Interviewer: The target is Phage-Barnase-EndoU-ColicinE5/D-RelE like nuclease 2 domain-containing protein: MELEEPVLKILRKKYQPSSFIETHCNRYDMAFKTDKEGDAIVLVLGRKDDTGHIKGERFTRRLRQMANGRIVKEYWEHKGKAS

The starting antibody Fv, numbered sequentially along each chain (H: for heavy, L: for light, with target residues unprefixed), is: VH: EVQLVESGGGLVQPGGSLRLSCAASGFTFSSYYMNWVRQAPGKGLEWVGEIRNRDYKTTTHYAESVKGRFTISRDDSKNSLYLQMNSLKTEDTAVYYCARITPSYVENENDDDNNQPWGQGTTVTVSS VL: DIVMTQTPLSLSVTPGQPASISCKSSQSFFDLYLELLRNWVLQKPGQSPQRLIYEASKRASGVPDRFSGSGSGTDFTLKISRVEAEDVGVYYCMQLDSVYTFGQGTKLEIK

In silico complex, binder last:
């Protein structure tokens, strides 16, 4: 399962550091956590249930780094369903 | 072989200042995040702070207990990490470790990221 | 404030027997990604700490397969299937979130 570009555009923004962010994209609800730099690192994408929790799919950000420290790839890895 | 060697520890009075150094070798120092972790006598490990590499603008982050008093810096040309400690308190008494810690979401094709080397530590004693 | 609580704080194990260490974090709304952020670290007597487990269940390079990590949400466990004399030391669970936090440590001794 791959994330659509509108979702990726939201995830690429800088946010308040170390924060839990809730928003939406088209018909999806999104919740994600930012790291100390304000970059999103984990995501739940789906729909809120009647308790306010998002039921859907989990993703984690991955940065592939070469031995010389240069970042050569950024992607979002699907981690399965959120309960 | 990867090595981290801390120095600069000693005895200092409360309110005083001290600067710790960490000499790194055996890896491309400029490519890695670096951390300070401390261990008070007979106590567990406590994270002090991190400094990121140049690709992440060399940003720093600190534990709340030291924020505003401690400053982490690095000199990539000298493969050296520093910890400037100001307004020292008796509760800052600890062994201070230099450590190479990488966030788990960063993938490194080099196998030495799995070791996350730590130095041997340098002792700071804050006492009247 | 995130608090990580380890149990037990010490244990004595006969060589060849299993050992289990539990780690619980004080915040549950992070459970969607806690496995990404959970490490286990060992400090052997007179030595610097070394990483054993990352992402809750992945062994670091060179760590024997008798060590395993598991858990989800706020509850994580480190298991040693057969304890050996070289396993003595203090085991810490560690979180790599907004601040890096260690549990109190669990001292493992050989009986």
């Amino acid at each position: 399962m791959e994330l659509e570009e509108p979702v990726l555009k939201i995830l690429r923004k800088k946010y308040q550091p170390s924060s839990f962010i809730e928003t939406h994209c088209n018909r999806y609800d999104m919740a994600f956590k930012t790291d100390k730099e304000g970059d999103a690192i984990v995501l739940v994408l789906g729909r809120k249930d009647d308790t306010g929790h998002i039921k859907g799919e989990r993703f984690t950000r991955r940065l592939r780094q070469m031995a010389n420290g240069r970042i050569v790839k950024e992607y979002w890895e699907h981690k399965g369903k959120a309960s | 072989e990867v090595q981290l060697v801390e120095s600069g520890g000693g005895l200092v009075q409360p309110g005083g200042s001290l600067r710790l150094s960490c000499a790194a070798s055996g890896f491309t120092f400029s490519s890695y995040y670096m951390n300070w972790v401390r261990q008070a006598p007979g106590k567990g490990l406590e994270w002090v702070g991190e400094i990121r590499n140049r690709d992440y603008k060399t940003t720093t982050h600190y534990a709340e207990s030291v924020k505003g008093r401690f400053t982490i810096s690095r000199d990539d040309s000298k493969n050296s990490l520093y910890l400037q400690m100001n307004s020292l308190k008796t509760e800052d008494t600890a062994v201070y470790y230099c450590a190479r810690i990488t966030p788990s979401y960063v993938e490194n094709e080099n196998d030495d990221d799995n070791n996350q080397p730590w130095g041997q530590g340098t002792t700071v004693t804050v006492s009247s | 404030d995130i608090v990580m609580t380890q149990t037990p704080l010490s244990l004595s194990v006969t060589p060849g027997q299993p050992a289990s260490i539990s780690c619980k974090s004080s915040q549950s709304f992070f459970d969607l990604y806690l496995e990404l952020l959970r490490n286990w670290v060992l400090q052997k007597p007179g030595q610097s700490p070394q990483r054993l487990i990352y992402e809750a269940s992945k062994r670091a390079s060179g760590v024997p397969d008798r060590f395993s990590g598991s858990g989800s949400g706020t509850d994580f466990t480190l298991k040693i299937s057969r304890v050996e004399a070289e396993d003595v030391g203090v085991y810490y669970c560690m979180q790599l979130d907004s601040v890096y936090t260690f549990g109190q440590g669990t001292k493992l001794e050989i009986k």

Every structure and outcome here is a computed prediction, untested by experiment.

What happens with H:Y32F, H:D55N and L:Y33L together?

Designer: Beforehand, H:Y32 has no stable contact, H:D55 grazes G69 and R70, and L:Y33 rests against K33 and V42. Predicted binding is improved, so all three swaps carry forward. H:N55 hydrogen-bonds to the G69 backbone, L:L33 nestles among V42, L43, V44 and R58, and H:E107 gains a salt bridge to R62. No single swap can be credited.

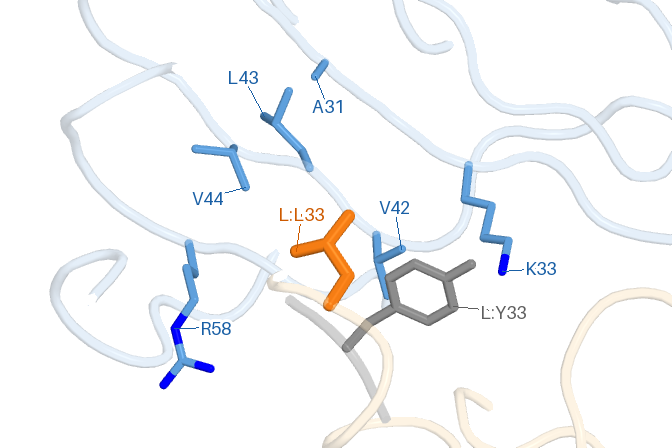
L:Y33L near K33, V42, V44 and R58, with the old side chain gray, the new one orange and target residues blue. Throughout, dashed lines are the polar contacts of just the one model drawn; the text counts only contacts that most of the models share.

Interviewer: What about L:D97L?

Designer: L:D97 forms a salt bridge with K33. Predicted affinity is lower than for the best design so far, so aspartate stays. Leucine reaches I41, but that nonpolar contact probably cannot replace the charge pair.

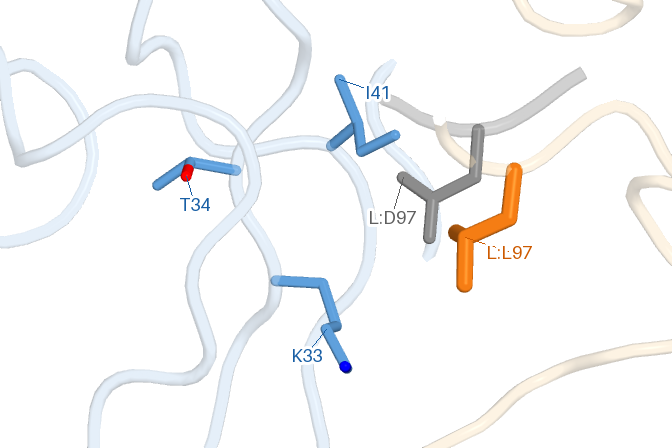
L:D97L beside K33, T34 and I41.

Interviewer: And H:Y105W with L:K58T and L:D97L?

Designer: H:Y105 hydrogen-bonds to D35 and lies against I41, R61 and L63. L:K58 sits near the similarly charged R62 and K79, and L:D97 pairs with K33. This variant is a poorer predicted binder and is dropped. Tryptophan keeps I41 and a backbone bond to L63 but loses D35, threonine makes no lasting contact, and leucine touches K33 without a salt bridge. The lost polar bonds may outweigh any relief from repulsion.

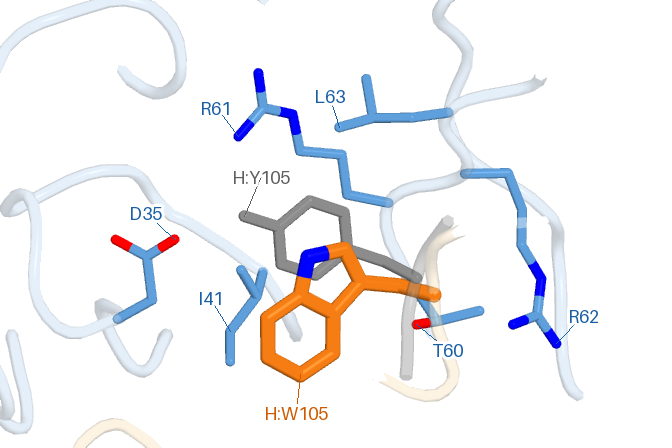
H:Y105W among D35, I41, R61 and L63.

Interviewer: How do H:S31D, H:R52G and L:D31E fare?

Designer: H:S31 bonds to the N68 and G69 backbones, H:R52 forms salt bridges with D35 and E37, and L:D31 has no regular partner. The set is predicted to be harmful and is discarded. H:D31 only brushes G69, while H:G52 and L:E31 engage nothing. Removing arginine from an acidic patch is a plausible cause, though the swaps are not separated.

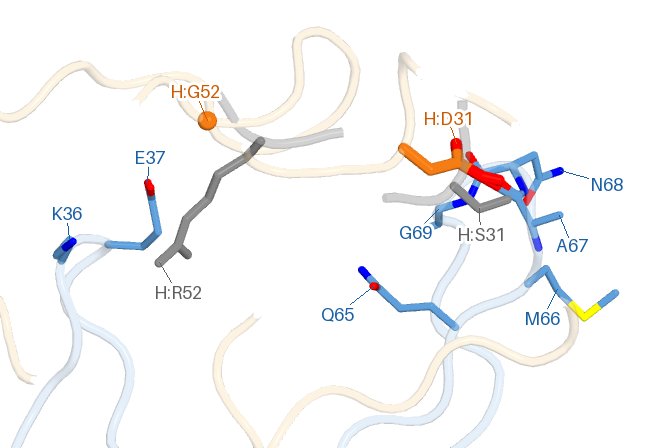
H:S31D and H:R52G with K36, E37, N68 and G69.

Interviewer: What does H:S104W do?

Designer: H:S104 bonds to R62 through its backbone. The variant is predicted to bind more weakly, so serine remains. Tryptophan presses against I41, R61 and R62, but H:S31 loses its bonds to N68 and G69. The added bulk may nudge neighboring loops out of place.

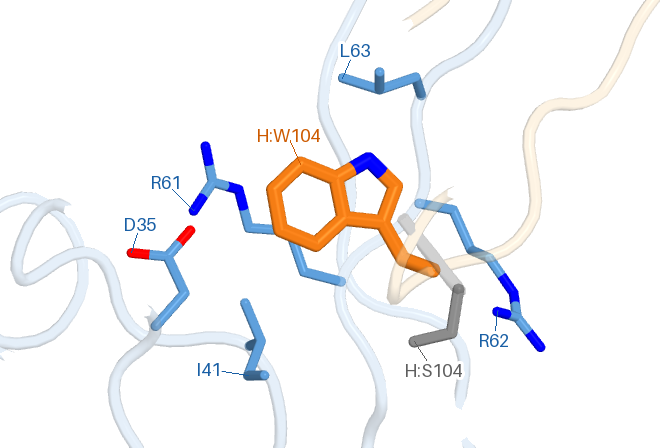
H:S104W near I41, R61 and R62.

Interviewer: Suppose H:R52G comes with H:V106D and L:Y100H?

Designer: H:R52 pairs with D35 and E37, H:V106 leans on L63 and Q65, and L:Y100 skims K36. Predicted binding is greatly reduced, and none is kept. The modelled placement is too uncertain to read contacts from. Losing salt bridges while putting a charge beside nonpolar L63 could be costly, but that is conjecture.

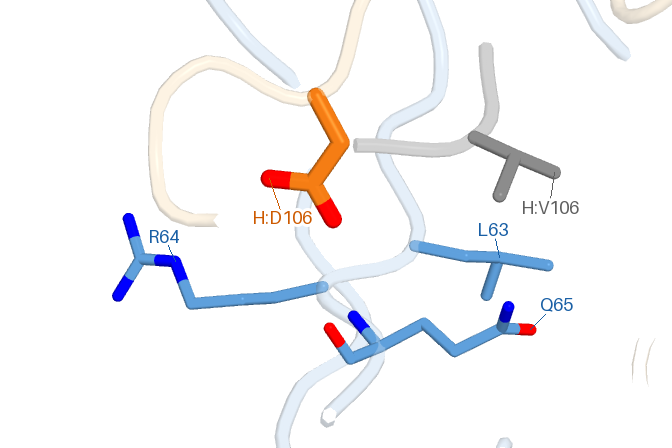
H:V106D near L63, R64 and Q65, with the variant laid onto the earlier design's pose.

Interviewer: How about H:E107D, L:L32R and L:V99I?

Designer: H:E107 pairs with R62, hydrogen-bonds to Y75 and makes backbone bonds with L63 and Q65. L:L32 touches A82, and L:V99 just reaches K36. Predicted affinity is lower, so these are set aside. The shorter aspartate keeps the salt bridge and backbone bonds but loses Y75. Arginine adds contacts with target H53 and S83, and isoleucine still grazes K36. Shorter reach at H:107 may contribute, as may contacts lost by H:S31, H:R52 and H:V106.

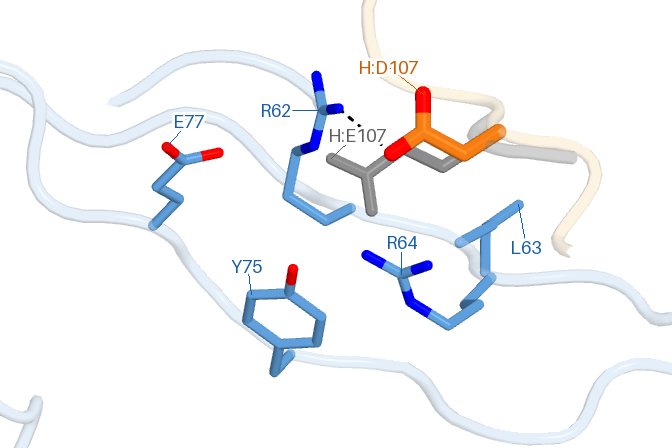
H:E107D with R62, L63, Y75 and E77.

Interviewer: What comes of L:R38S?

Designer: L:R38 has no persistent contact with the target. Predicted binding is essentially unchanged, and the swap is not adopted. Serine makes none either, which suggests the position matters little, although H:T59 and H:E107 lose interactions.

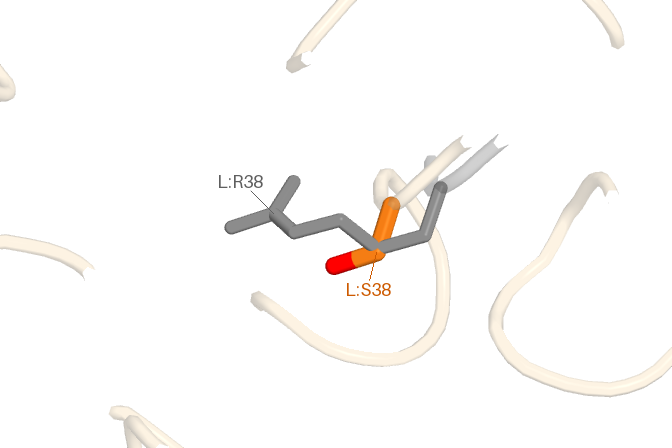
L:R38S, with no target residue close enough to draw.

Interviewer: And H:D113Y?

Designer: H:D113 lightly touches A67. The swap is predicted to be harmless, but the best design so far stands. Tyrosine settles against A67, and H:N108 gains a bond to M66 while H:S31 loses its bond to G69, so the changes may cancel.

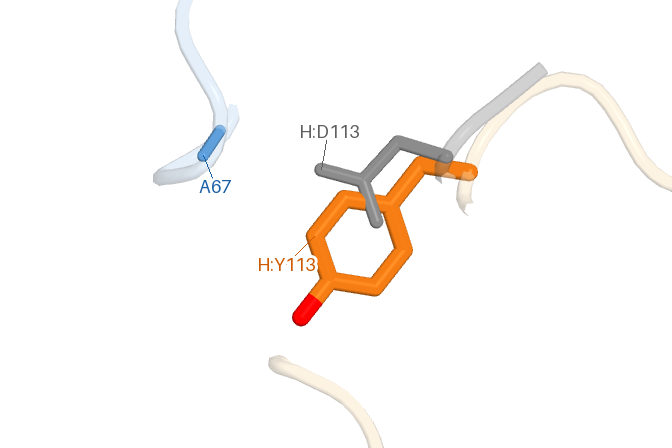
H:D113Y beside A67.

Interviewer: What is the effect of L:L34F?

Designer: L:L34 only brushes K33. Predicted affinity is about the same, and leucine stays. The larger ring finds no stable partner, so this position probably contributes little directly.

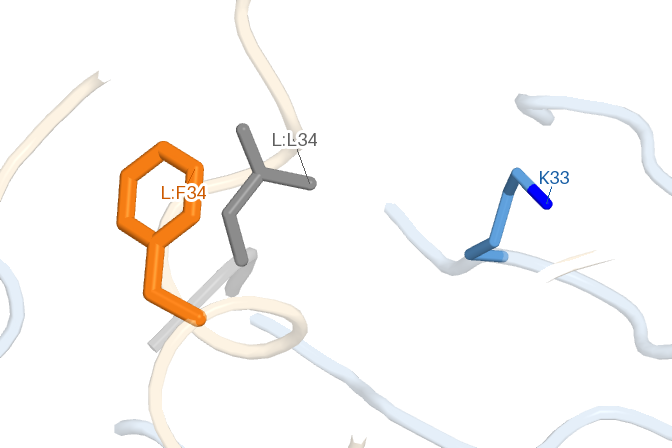
L:L34F near K33.

Interviewer: How does H:V106I turn out?

Designer: H:V106 lies against L63 and Q65. The variant is predicted to bind more tightly and becomes the best design so far. Isoleucine contacts just Q65, which does not explain the gain. Elsewhere, H:N53 now bonds to Q65, H:N55 rests on G69, and H:S31 trades its N68 and G69 bonds for packing against A67. The extra carbon may help those loops settle differently.

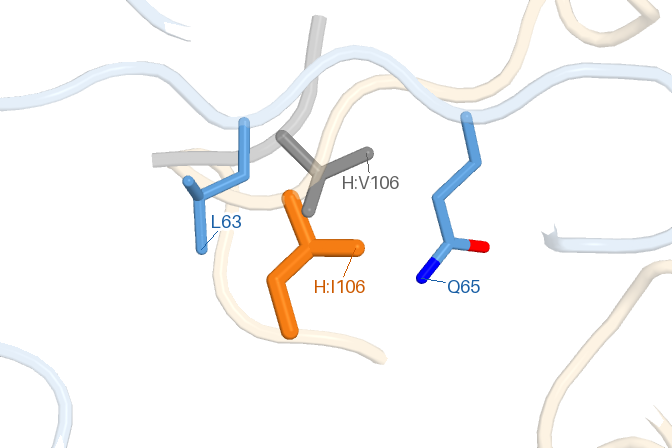
H:V106I beside L63 and Q65.

Interviewer: What about H:Y56G?

Designer: H:Y56 makes only glancing contact with Q65 and I71. Removing its ring is predicted to be helpful, and the swap carries forward. Glycine forms a backbone-to-backbone bond with N68, as does H:S30, while H:T28 takes over from H:S31 against A67. Glycine's small size and flexibility probably let the antibody's main chain approach this target turn.

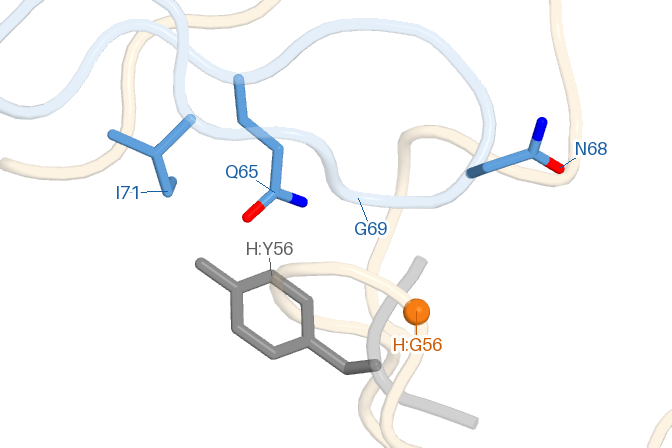
H:Y56G with Q65, N68, G69 and I71.

Interviewer: What do H:Y33F, H:E50I and L:V99Y do together?

Designer: H:E50 has a salt bridge to K36, which L:V99 grazes, and H:Y33 skims E37 and Q65. This is a far poorer predicted binder and is dropped. Isoleucine loses K36, tyrosine lies against that lysine, and phenylalanine brushes Q65. Depriving K36 of its acidic partner is a likely contributor.

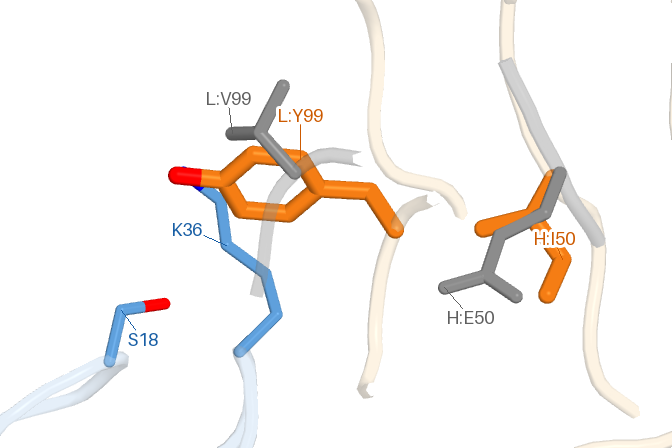
L:V99Y and H:E50I near S18 and K36, with the old binder laid onto the new pose.

Interviewer: And H:E50F, H:N53T and H:N55L?

Designer: H:E50 pairs with K36, H:N53 lightly touches Q65, N68 and G69, and H:N55 bonds to the G69 and I71 backbones. Predicted affinity is much lower, so none is retained. The antibody shifts on the target, phenylalanine scarcely reaches K36, and the other two new residues disengage. Losing the K36 salt bridge is again a suspect, but so is losing the asparagine's bonds.

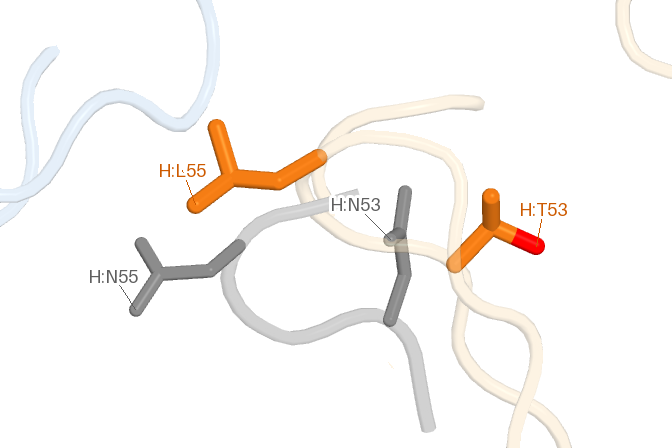
H:N55L and H:N53T, with the old binder laid onto the new pose and no target residue close enough to draw.

Interviewer: What happens with L:S98A?

Designer: L:S98 hydrogen-bonds to K36 through its backbone. Predicted binding is about unchanged, and serine stays. Alanine makes the same bond, so the hydroxyl appears dispensable.

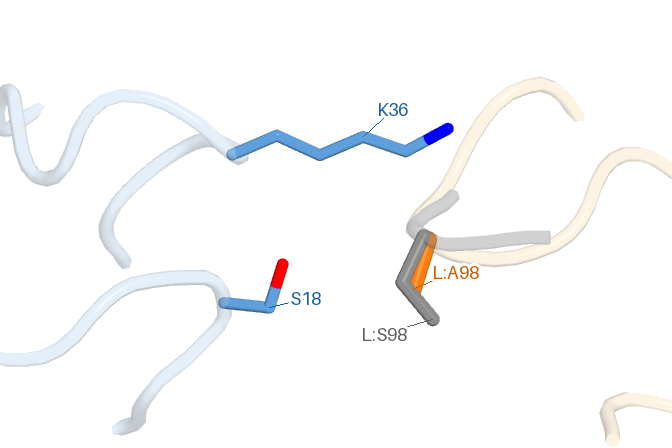
L:S98A near S18 and K36.

Interviewer: Which design is best overall?

Designer: The one carrying H:Y32F, H:D55N, H:Y56G, H:V106I and L:Y33L. It is a far better predicted binder than the start, with moderate confidence in its modelled interface. Its sequence is: VH: EVQLVESGGGLVQPGGSLRLSCAASGFTFSSFYMNWVRQAPGKGLEWVGEIRNRNGKTTTHYAESVKGRFTISRDDSKNSLYLQMNSLKTEDTAVYYCARITPSYIENENDDDNNQPWGQGTTVTVSS VL: DIVMTQTPLSLSVTPGQPASISCKSSQSFFDLLLELLRNWVLQKPGQSPQRLIYEASKRASGVPDRFSGSGSGTDFTLKISRVEAEDVGVYYCMQLDSVYTFGQGTKLEIK

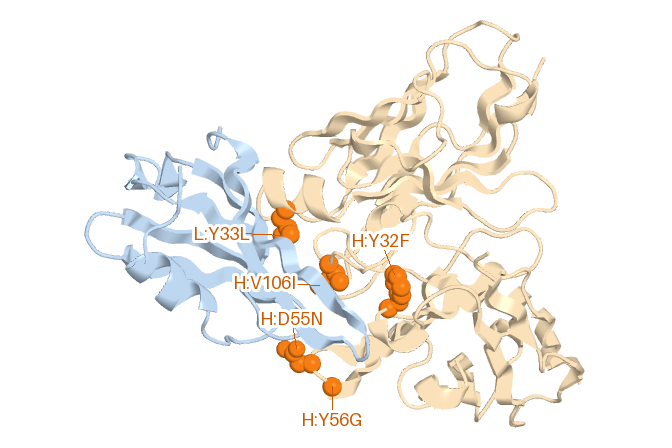
The whole final complex, with the target pale blue, the binder pale orange and side chains that differ from the start as orange spheres.

Interviewer: So what does this target want from a binder?

Designer: The predictions favor a CDR-H3 loop that pairs its backbone with the target strand at L63 and Q65. Along it, they prefer tyrosine at H:105 for D35, isoleucine at H:106, and glutamate at H:107, long enough to reach Y75. Near N68 and G69, they favor glycine at H:56 and a hydrogen-bonding asparagine at H:55.

They also favor complementary charges: H:E50 for K36, L:D97 for K33, and H:R52 with H:R54 for the acidic patch around E37. In the final model, L:E35 and L:E55 pair with R58 and R62, while nonpolar L:F29, L:F30, L:L32 and L:L33 cover F20, V42 and V44.

The predictions argue against tryptophan at H:104 and leucine at L:97. Less certainly, because those swaps come in groups, they argue against removing the charges at H:50 and H:52, adding one at H:106, enlarging H:105 or shortening H:107. Extra packing seems a poor trade when it costs a salt bridge to K33 or K36.